Researcher: The target is a DUF4902 domain-containing protein from Xanthomonadales.

Target sequence: MLKTLTSWWKNRQQARREALMFERQVVVSFDDTSVSATFPSGEVQSIAWTDVDCVAIETNDSGPWDADVWWLLEGAATRVAYPQGATGDSEMLDQFSDRFPRFNDAAVIEAVGCTSNARFVCWQRGGEA

Starting minibinder: RKKEFKKALSLERVFAKELKFLQYIEKNNPPELDKDEKKKIYRFIIFLYILKKIMEKILKKMR

Modelled complex:
């Protein structure tokens, strides 16, 4: 009956909202010098903007209830990882656009729509102009 | 301009999550879902795909 199918769909939407709340509990923030990601565990990952050699997105094929799209700010010795949906991720997009010439917005669109294991480089130090 | 890019990302993300759910269902064939429930999921994903294509068109116009 329509009532049963509607209830099933509503339950699936609730489970998805709960998964999105986990991603939102990760907080990514920045200042003029550095970027930090703070996890619900209390873990803090940090990198200076000048140490970032590559901005990439890695996707995985984990279940529909897991964080499966991850931003990576990578340097030689350190990195910062935060999931798509983290608190502050929208402001990070603005920072990438402002700070990194030729930042690849098309790669971002491709990555967030990907459901398999993959890596998408959005910017790399020393990349061609 | 940035607002429309962020809207497109949000829609892409929603579509990807629903597609992942369909892939899970196809791979695992969970017994608690009957044929009609699977059809409803499929139709919802087609609807999201159409919305995604509309947003892609909007994004191209902003370039």

Modeller: All structures and binding effects here are computed, not measured.

Researcher: The first variant has K2H and A16E. Binder K2 forms a salt bridge with target D98, and binder A16 rests against target G113. Should these changes go forward?

Modeller: No, they are predicted to undermine binding severely, and no reliable bound arrangement emerges. Glutamate may be too large and polar to sit so close to the target's backbone, though the lost lysine could also matter.

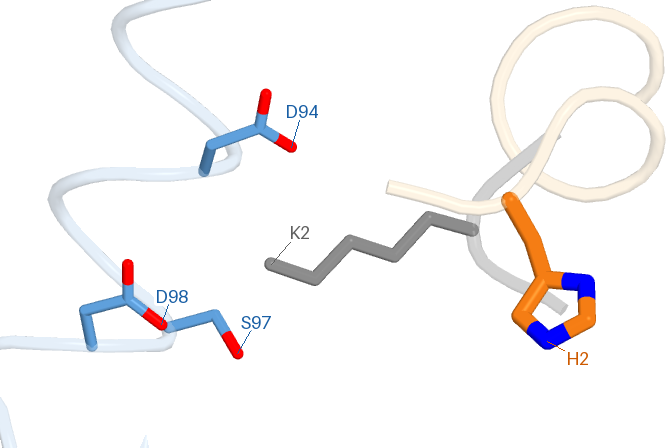
K2H overlaid on the earlier pose, with the old side chain gray, the new one orange, and target D94, S97 and D98 blue. The close-ups each come from a single predicted structure, whose polar contacts are dashed; the discussion ignores those that don't recur across predictions.

Researcher: Binder R13 pairs with target E23 and D68, while binder Q23 hydrogen-bonds to target T115. Do R13S and Q23K reduce predicted affinity?

Modeller: Yes, sharply, and the binder's placement becomes uncertain. Serine is probably too short to reach those acidic residues, but its effect can't be separated from that of Q23K.

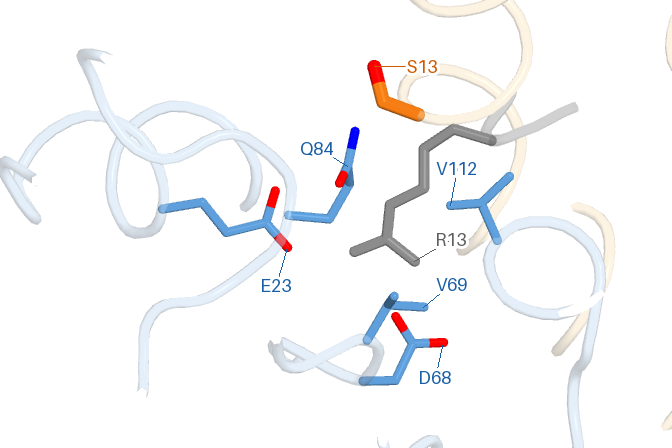
R13S overlaid on the earlier pose, with target E23, D68 and Q84.

Researcher: Binder Y24 lies against target P64 and W65. How would you characterise Y24W?

Modeller: Favourable: predicted binding improves, and this becomes the baseline. Tryptophan keeps both partners, and its larger ring system may cover them better. Elsewhere, binder K17 switches its salt bridge from target E23 to D68.

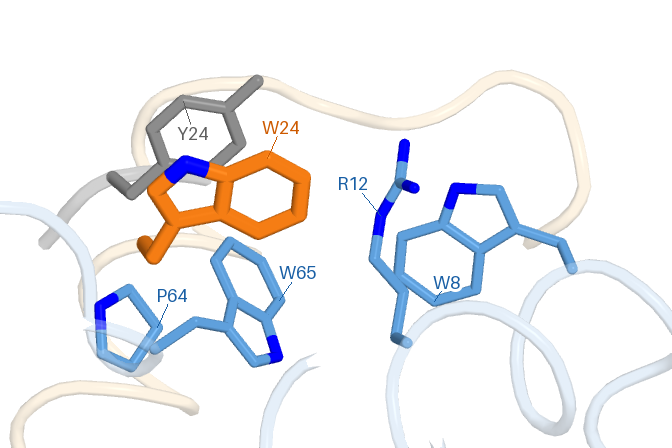
Y24W with target W8, R12, P64 and W65.

Researcher: Take R1P, L9K, E12A and R63L. Binder R1 has no stable partner, while L9 touches target V108 and I109, E12 target V112 and G113, and R63 target D105 and A106. Could these changes cost some grip?

Modeller: Yes, the modelled grip loosens greatly, leaving no dependable complex. Putting lysine's charge against a hydrophobic patch is a plausible cause, although the other changes may contribute.

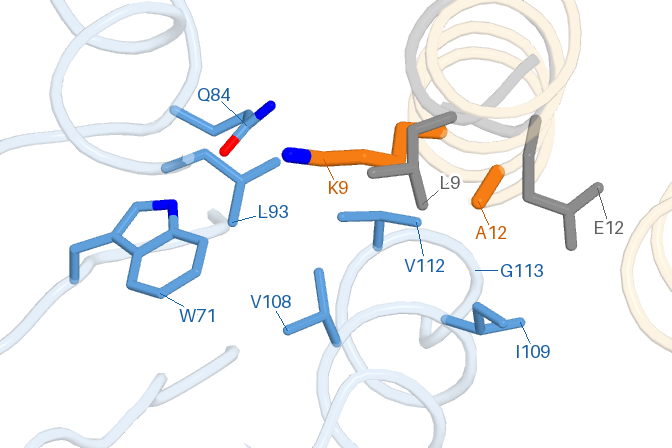
L9K and E12A overlaid on the earlier pose, with target V108, I109, V112 and G113.

Researcher: Should R13T, F21M, L33M and R63Q be adopted? Binder R13 bridges to target E23 and D68, and F21 nestles among target W9, R12, P64 and W65. Binder L33 grazes target L5, and R63 meets target D105 and A106.

Modeller: No, binding is expected to suffer badly, and the interface is unresolved. Losing both arginine's reach and phenylalanine's ring may weaken separate anchors at once.

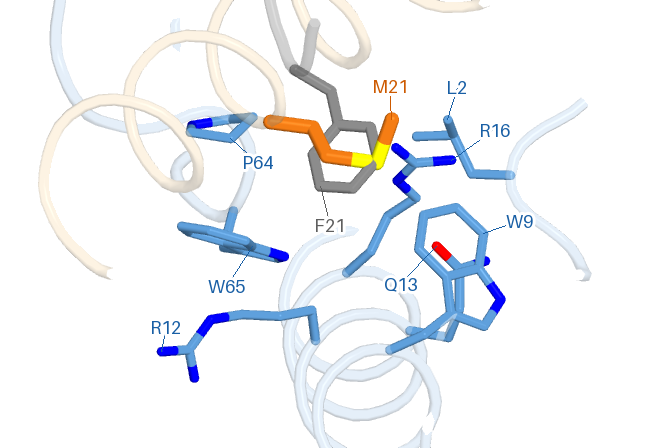
F21M overlaid on the earlier pose, with target W9, R12, P64 and W65.

Researcher: Next are E12L, E18D, K40A and E56Q. Binder E12 touches target V112 and G113, E18 pairs with target R16, K40 has no lasting contact, and E56 brushes target I109. Does predicted affinity fall?

Modeller: No, it rises greatly, and all four join the baseline. Binder L12 covers target I109, V112 and G113, while D18 bridges to target R12 and R16. Binder Q56 hydrogen-bonds to the backbone of target I109, A40 stays unengaged, and binder K60 gains a salt bridge to target E110. Leucine probably suits that nonpolar surface better than glutamate, but no single change can take the credit.

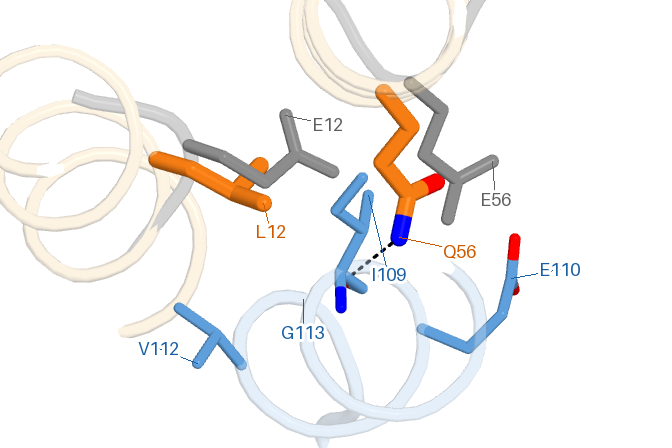
E12L and E56Q with target I109, E110, V112 and G113.

Researcher: Besides pairing with target E23 and D68, binder R13 touches target V69, Q84 and V112. What is the effect of R13Q alone?

Modeller: Unfavourable: predicted binding suffers. Glutamine still lies against target Q84 and V112 but engages neither acid, suggesting that a polar link to that acidic site matters.

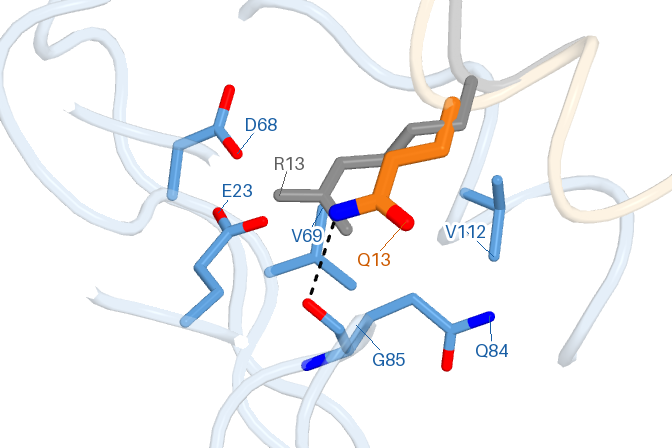
R13Q with target E23, D68, Q84 and V112.

Researcher: Binder L22 makes no persistent contact with the target. Could L22D loosen the grip?

Modeller: Yes, the predicted grip weakens drastically, with no trustworthy placement. Target contacts don't explain this. Aspartate is a poor helix former and may disturb the binder's own fold.

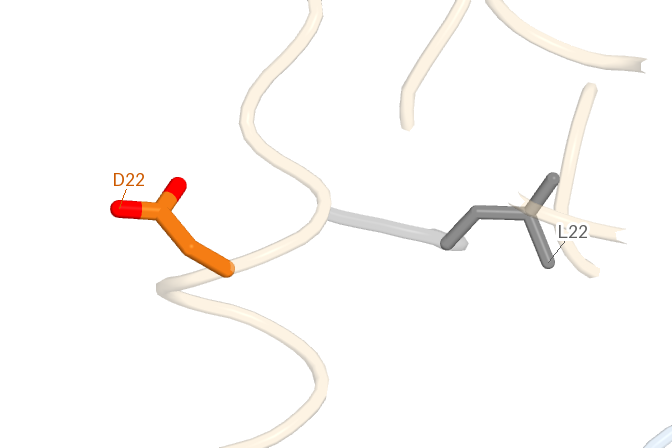
L22D overlaid on the earlier pose, with no target residue near enough to draw.

Researcher: Binder F5 leans on target D105 and I109, and L9 on target V108, I109 and V112. Are F5M and L9I worth keeping?

Modeller: No, they appear to undermine binding in the predictions. Binder M5 has no stable partner, and I9 retains only target V112. Both are still hydrophobic, so side-chain shape probably matters here too.

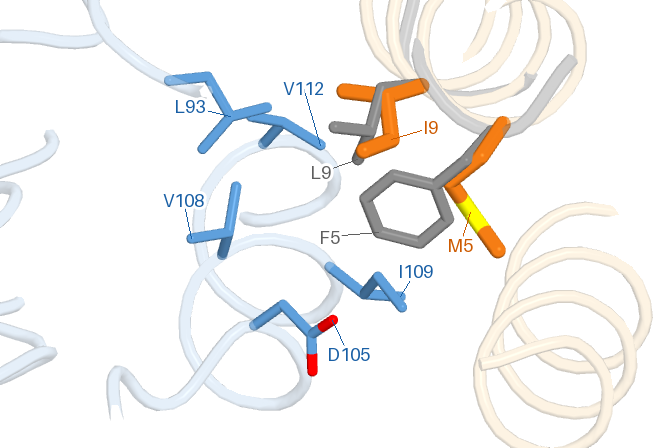
L9I and F5M with target D105, V108, I109 and V112.

Researcher: Binder K17 pairs with target E23 and D68. Binder K20 also pairs with target D68 and hydrogen-bonds to the target backbone at N60 and S62. Do K17Y and K20S lower affinity?

Modeller: Yes, computed affinity drops steeply, and the bound geometry is uncertain. Removing both positive charges likely leaves the target's acidic patch poorly matched.

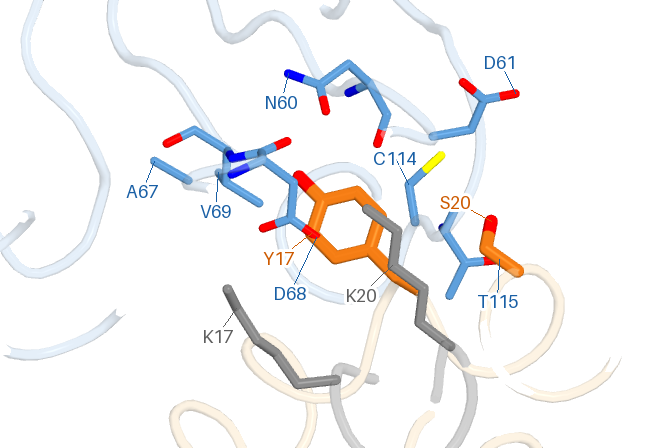
K20S and K17Y overlaid on the earlier pose, with target N60, D61, D68 and T115.

Researcher: Binder I41 touches target L5, while binder K60 touches target I109 and pairs with target E110. How do I41E and K60R fare?

Modeller: Very unfavourably: predicted binding deteriorates, with no convincing complex. Arginine preserves the charge, so I suspect the glutamate replacing a hydrophobic residue, though neither change appears alone.

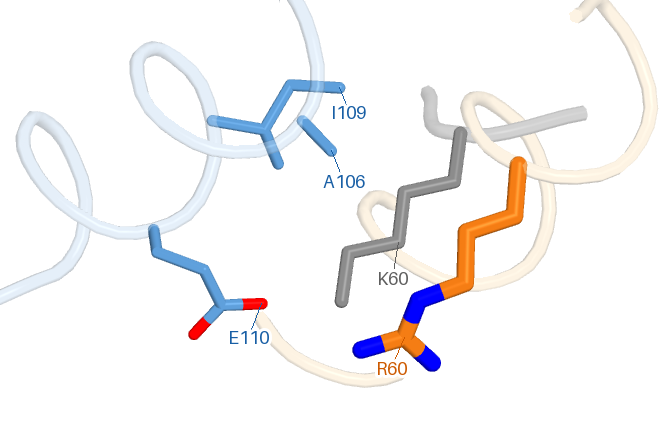
K60R overlaid on the earlier pose, with target A106, I109 and E110.

Researcher: Binder K17 bridges to target E23 and D68, and binder K27 has no regular partner. Could K17R and K27R cost some grip?

Modeller: No, the modelled grip tightens, and both enter the baseline. Binder R17 keeps those salt bridges, while R27 hydrogen-bonds to the backbone of target D61. Arginine's reach and broad charged group may help at either position.

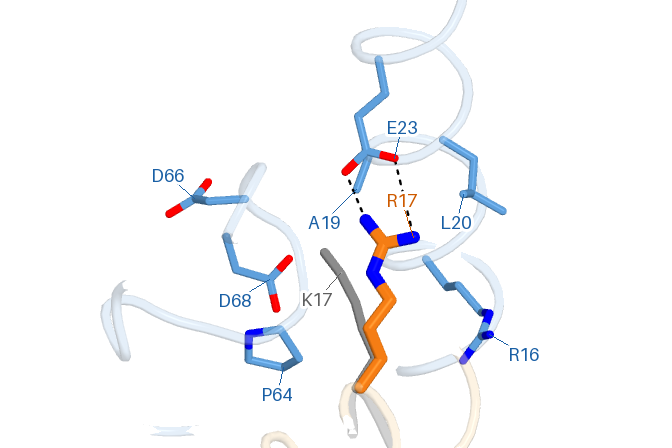
K17R with target E23, D66 and D68.

Researcher: Should R17D, K20Y, L22V and Q23L go forward? Binder R17 and K20 both pair with target D68, binder L22 lacks a lasting contact, and Q23 hydrogen-bonds to target T115.

Modeller: No, they are expected to damage binding heavily, and no clear docking remains. Aspartate at binder position 17 probably repels the target's acids, with the loss of K20's charge compounding the mismatch.

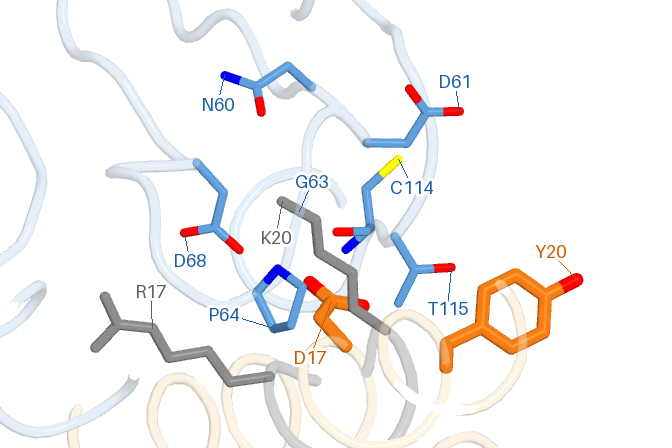
K20Y and R17D overlaid on the earlier pose, with target N60, D61, D68 and T115.

Researcher: Consider R1K, L9F, L12K and Q56M. Binder R1 is unengaged, L9 and L12 both cover target I109 and V112, and Q56 bonds to the backbone of target I109. Is affinity reduced?

Modeller: Yes, predicted affinity is much lower. Binder F9 reaches further, to target Q84 and L93, but K12 loses target V112, and binder M56 and K1 hold nothing steadily. A charge on the hydrophobic patch and the lost hydrogen bond may outweigh the added packing, or the ring itself may fit poorly.

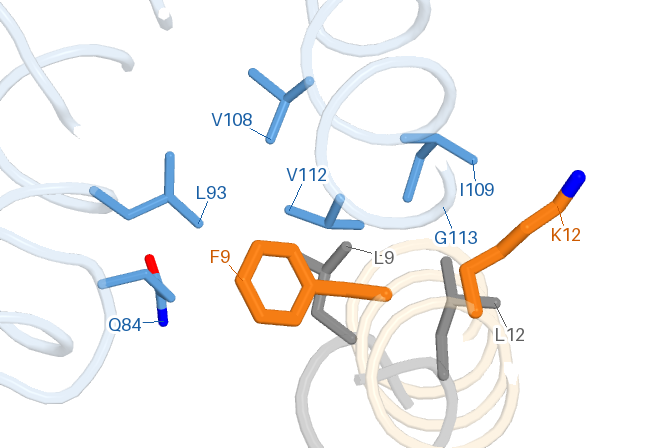
L9F and L12K with target Q84, L93, I109 and V112.

Researcher: How would you characterise L19Y, F21N, E37Y and Q56N? Binder L19 meets target T115, and F21 sits among target W8, R12, P64 and W65. Binder E37 contacts target M1 and T4, and Q56 target I109.

Modeller: Strongly unfavourable: computed binding suffers, and the new contacts can't be trusted. Small, polar asparagine is probably a poor substitute for a ring among tryptophans, but any of these changes could contribute.

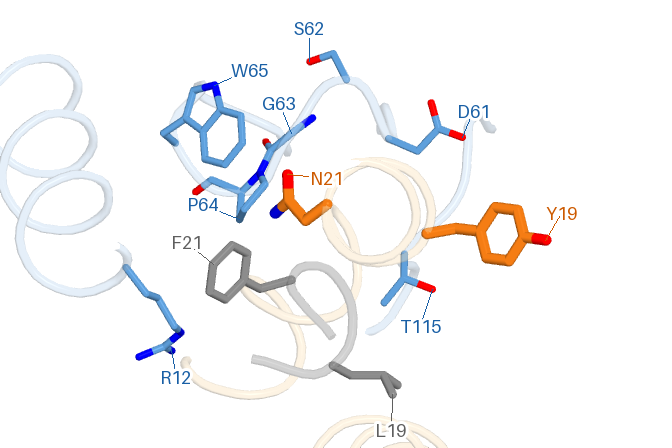
F21N and L19Y overlaid on the earlier pose, with target R12, P64, W65 and T115.

Researcher: Binder L19 rests on target T115, and I25 on target W8. Could L19M and I25L weaken the hold?

Modeller: No, the predicted hold stays about as before, and the baseline is unchanged. Both replacements keep their partners, suggesting these sites tolerate similar hydrophobic side chains.

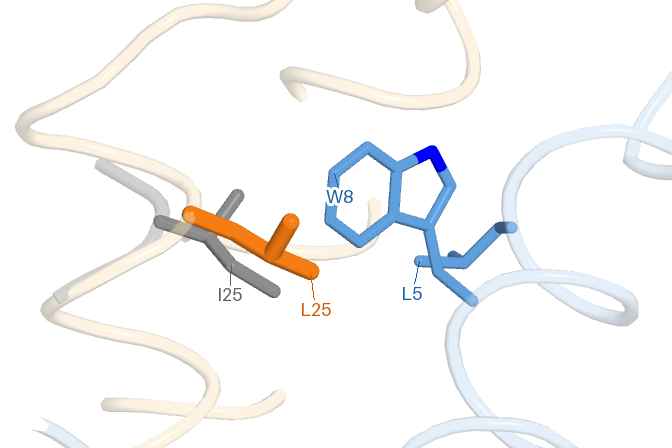
I25L with target L5 and W8.

Researcher: Binder R13 still forms salt bridges with target E23 and D68. Should R13H be included?

Modeller: It's optional: modelled binding seems about the same, so the baseline keeps arginine. Histidine loses the salt bridges but hydrogen-bonds to target D68 and touches target Q84 and V112. Glutamine lacks that link to D68, which may explain the difference, although histidine is also judged in a baseline that now carries binder R17.

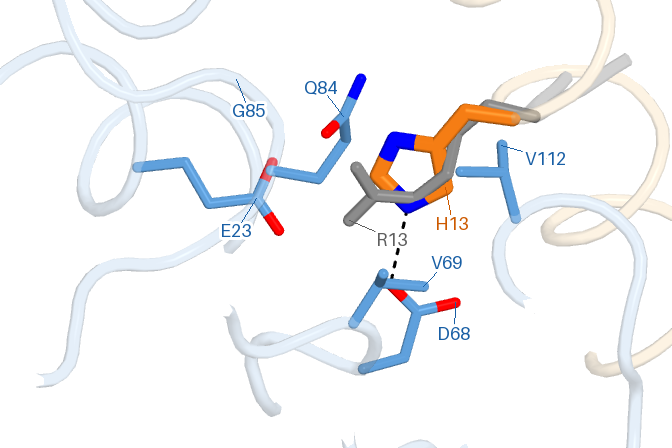
R13H with target E23, D68, Q84 and V112.

Researcher: Binder F5 lies against target I109. Does F5T reduce affinity?

Modeller: Yes, predicted affinity falls. Threonine makes no lasting contact, and neighbouring binder K6 loses its hold on target S90 and L93. With methionine also failing to engage here, the ring probably helps seat this end of the helix.

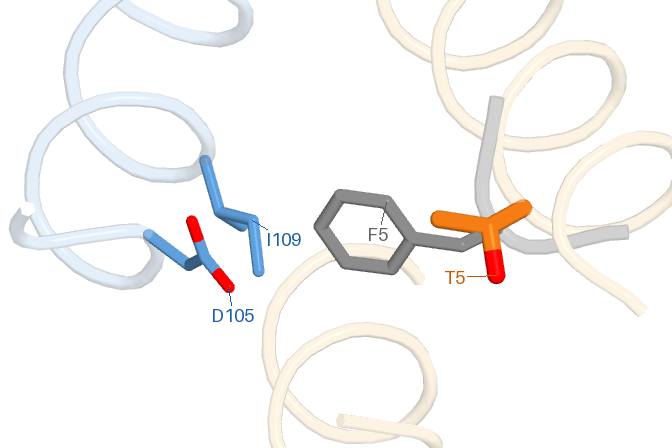
F5T with target D105 and I109.

Researcher: Binder L19 presses against target T115, and binder Q23 hydrogen-bonds to it. What is the effect of L19D with Q23T?

Modeller: Highly unfavourable: binding is predicted to suffer, and the binder has no well-defined position. The shorter side chains may lose target T115, and aspartate could also destabilise the helix.

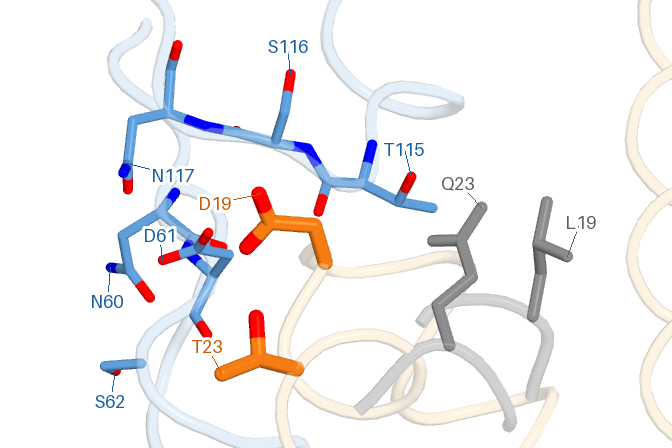
L19D and Q23T overlaid on the earlier pose, with target N60, D61, S62 and T115.

Researcher: Which design is best overall?

Modeller: The one carrying E12L, K17R, E18D, Y24W, K27R, K40A and E56Q. It is predicted to bind far better than the start, with a confidently modelled interface.

Its sequence: RKKEFKKALSLLRVFARDLKFLQWIERNNPPELDKDEKKAIYRFIIFLYILKKIMQKILKKMR

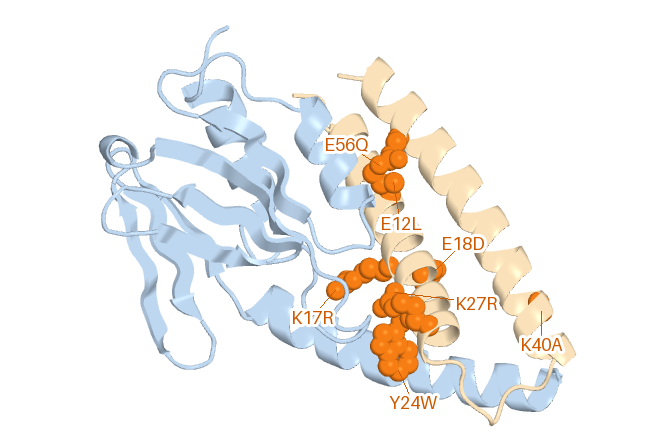
The whole final complex, with the target pale blue, the binder pale orange and side chains that differ from the start as orange spheres.

Researcher: What does this target want from a binder?

Modeller: The predictions favour a first helix that matches three target regions. Against the hydrophobic patch of target V108, I109 and V112, they favour phenylalanine at binder position 5 and leucines at 9 and 12, with small A16 beside target G113.

Around target E23 and D68, they favour long, positive side chains at binder positions 13, 17 and 20, although a hydrogen-bonding histidine also serves at 13. Against target P64 and W65, they favour aromatic rings at binder positions 21 and 24, with Y24W the only gain traced to a single change.

In support, binder D18 pairs with target R12 and R16, binder L19 and Q23 hold target T115, and binder R27 and Q56 bond to the target's backbone.

The predictions argue against charges at binder positions 9, 12, 16, 19 and 41, removing the positive charges at 17 and 20, and losing the ring at 21, though all of that is inferred from combined changes. Single changes warn against threonine at 5, glutamine at 13 and aspartate at 22, where leucine seems to matter without holding the target at all.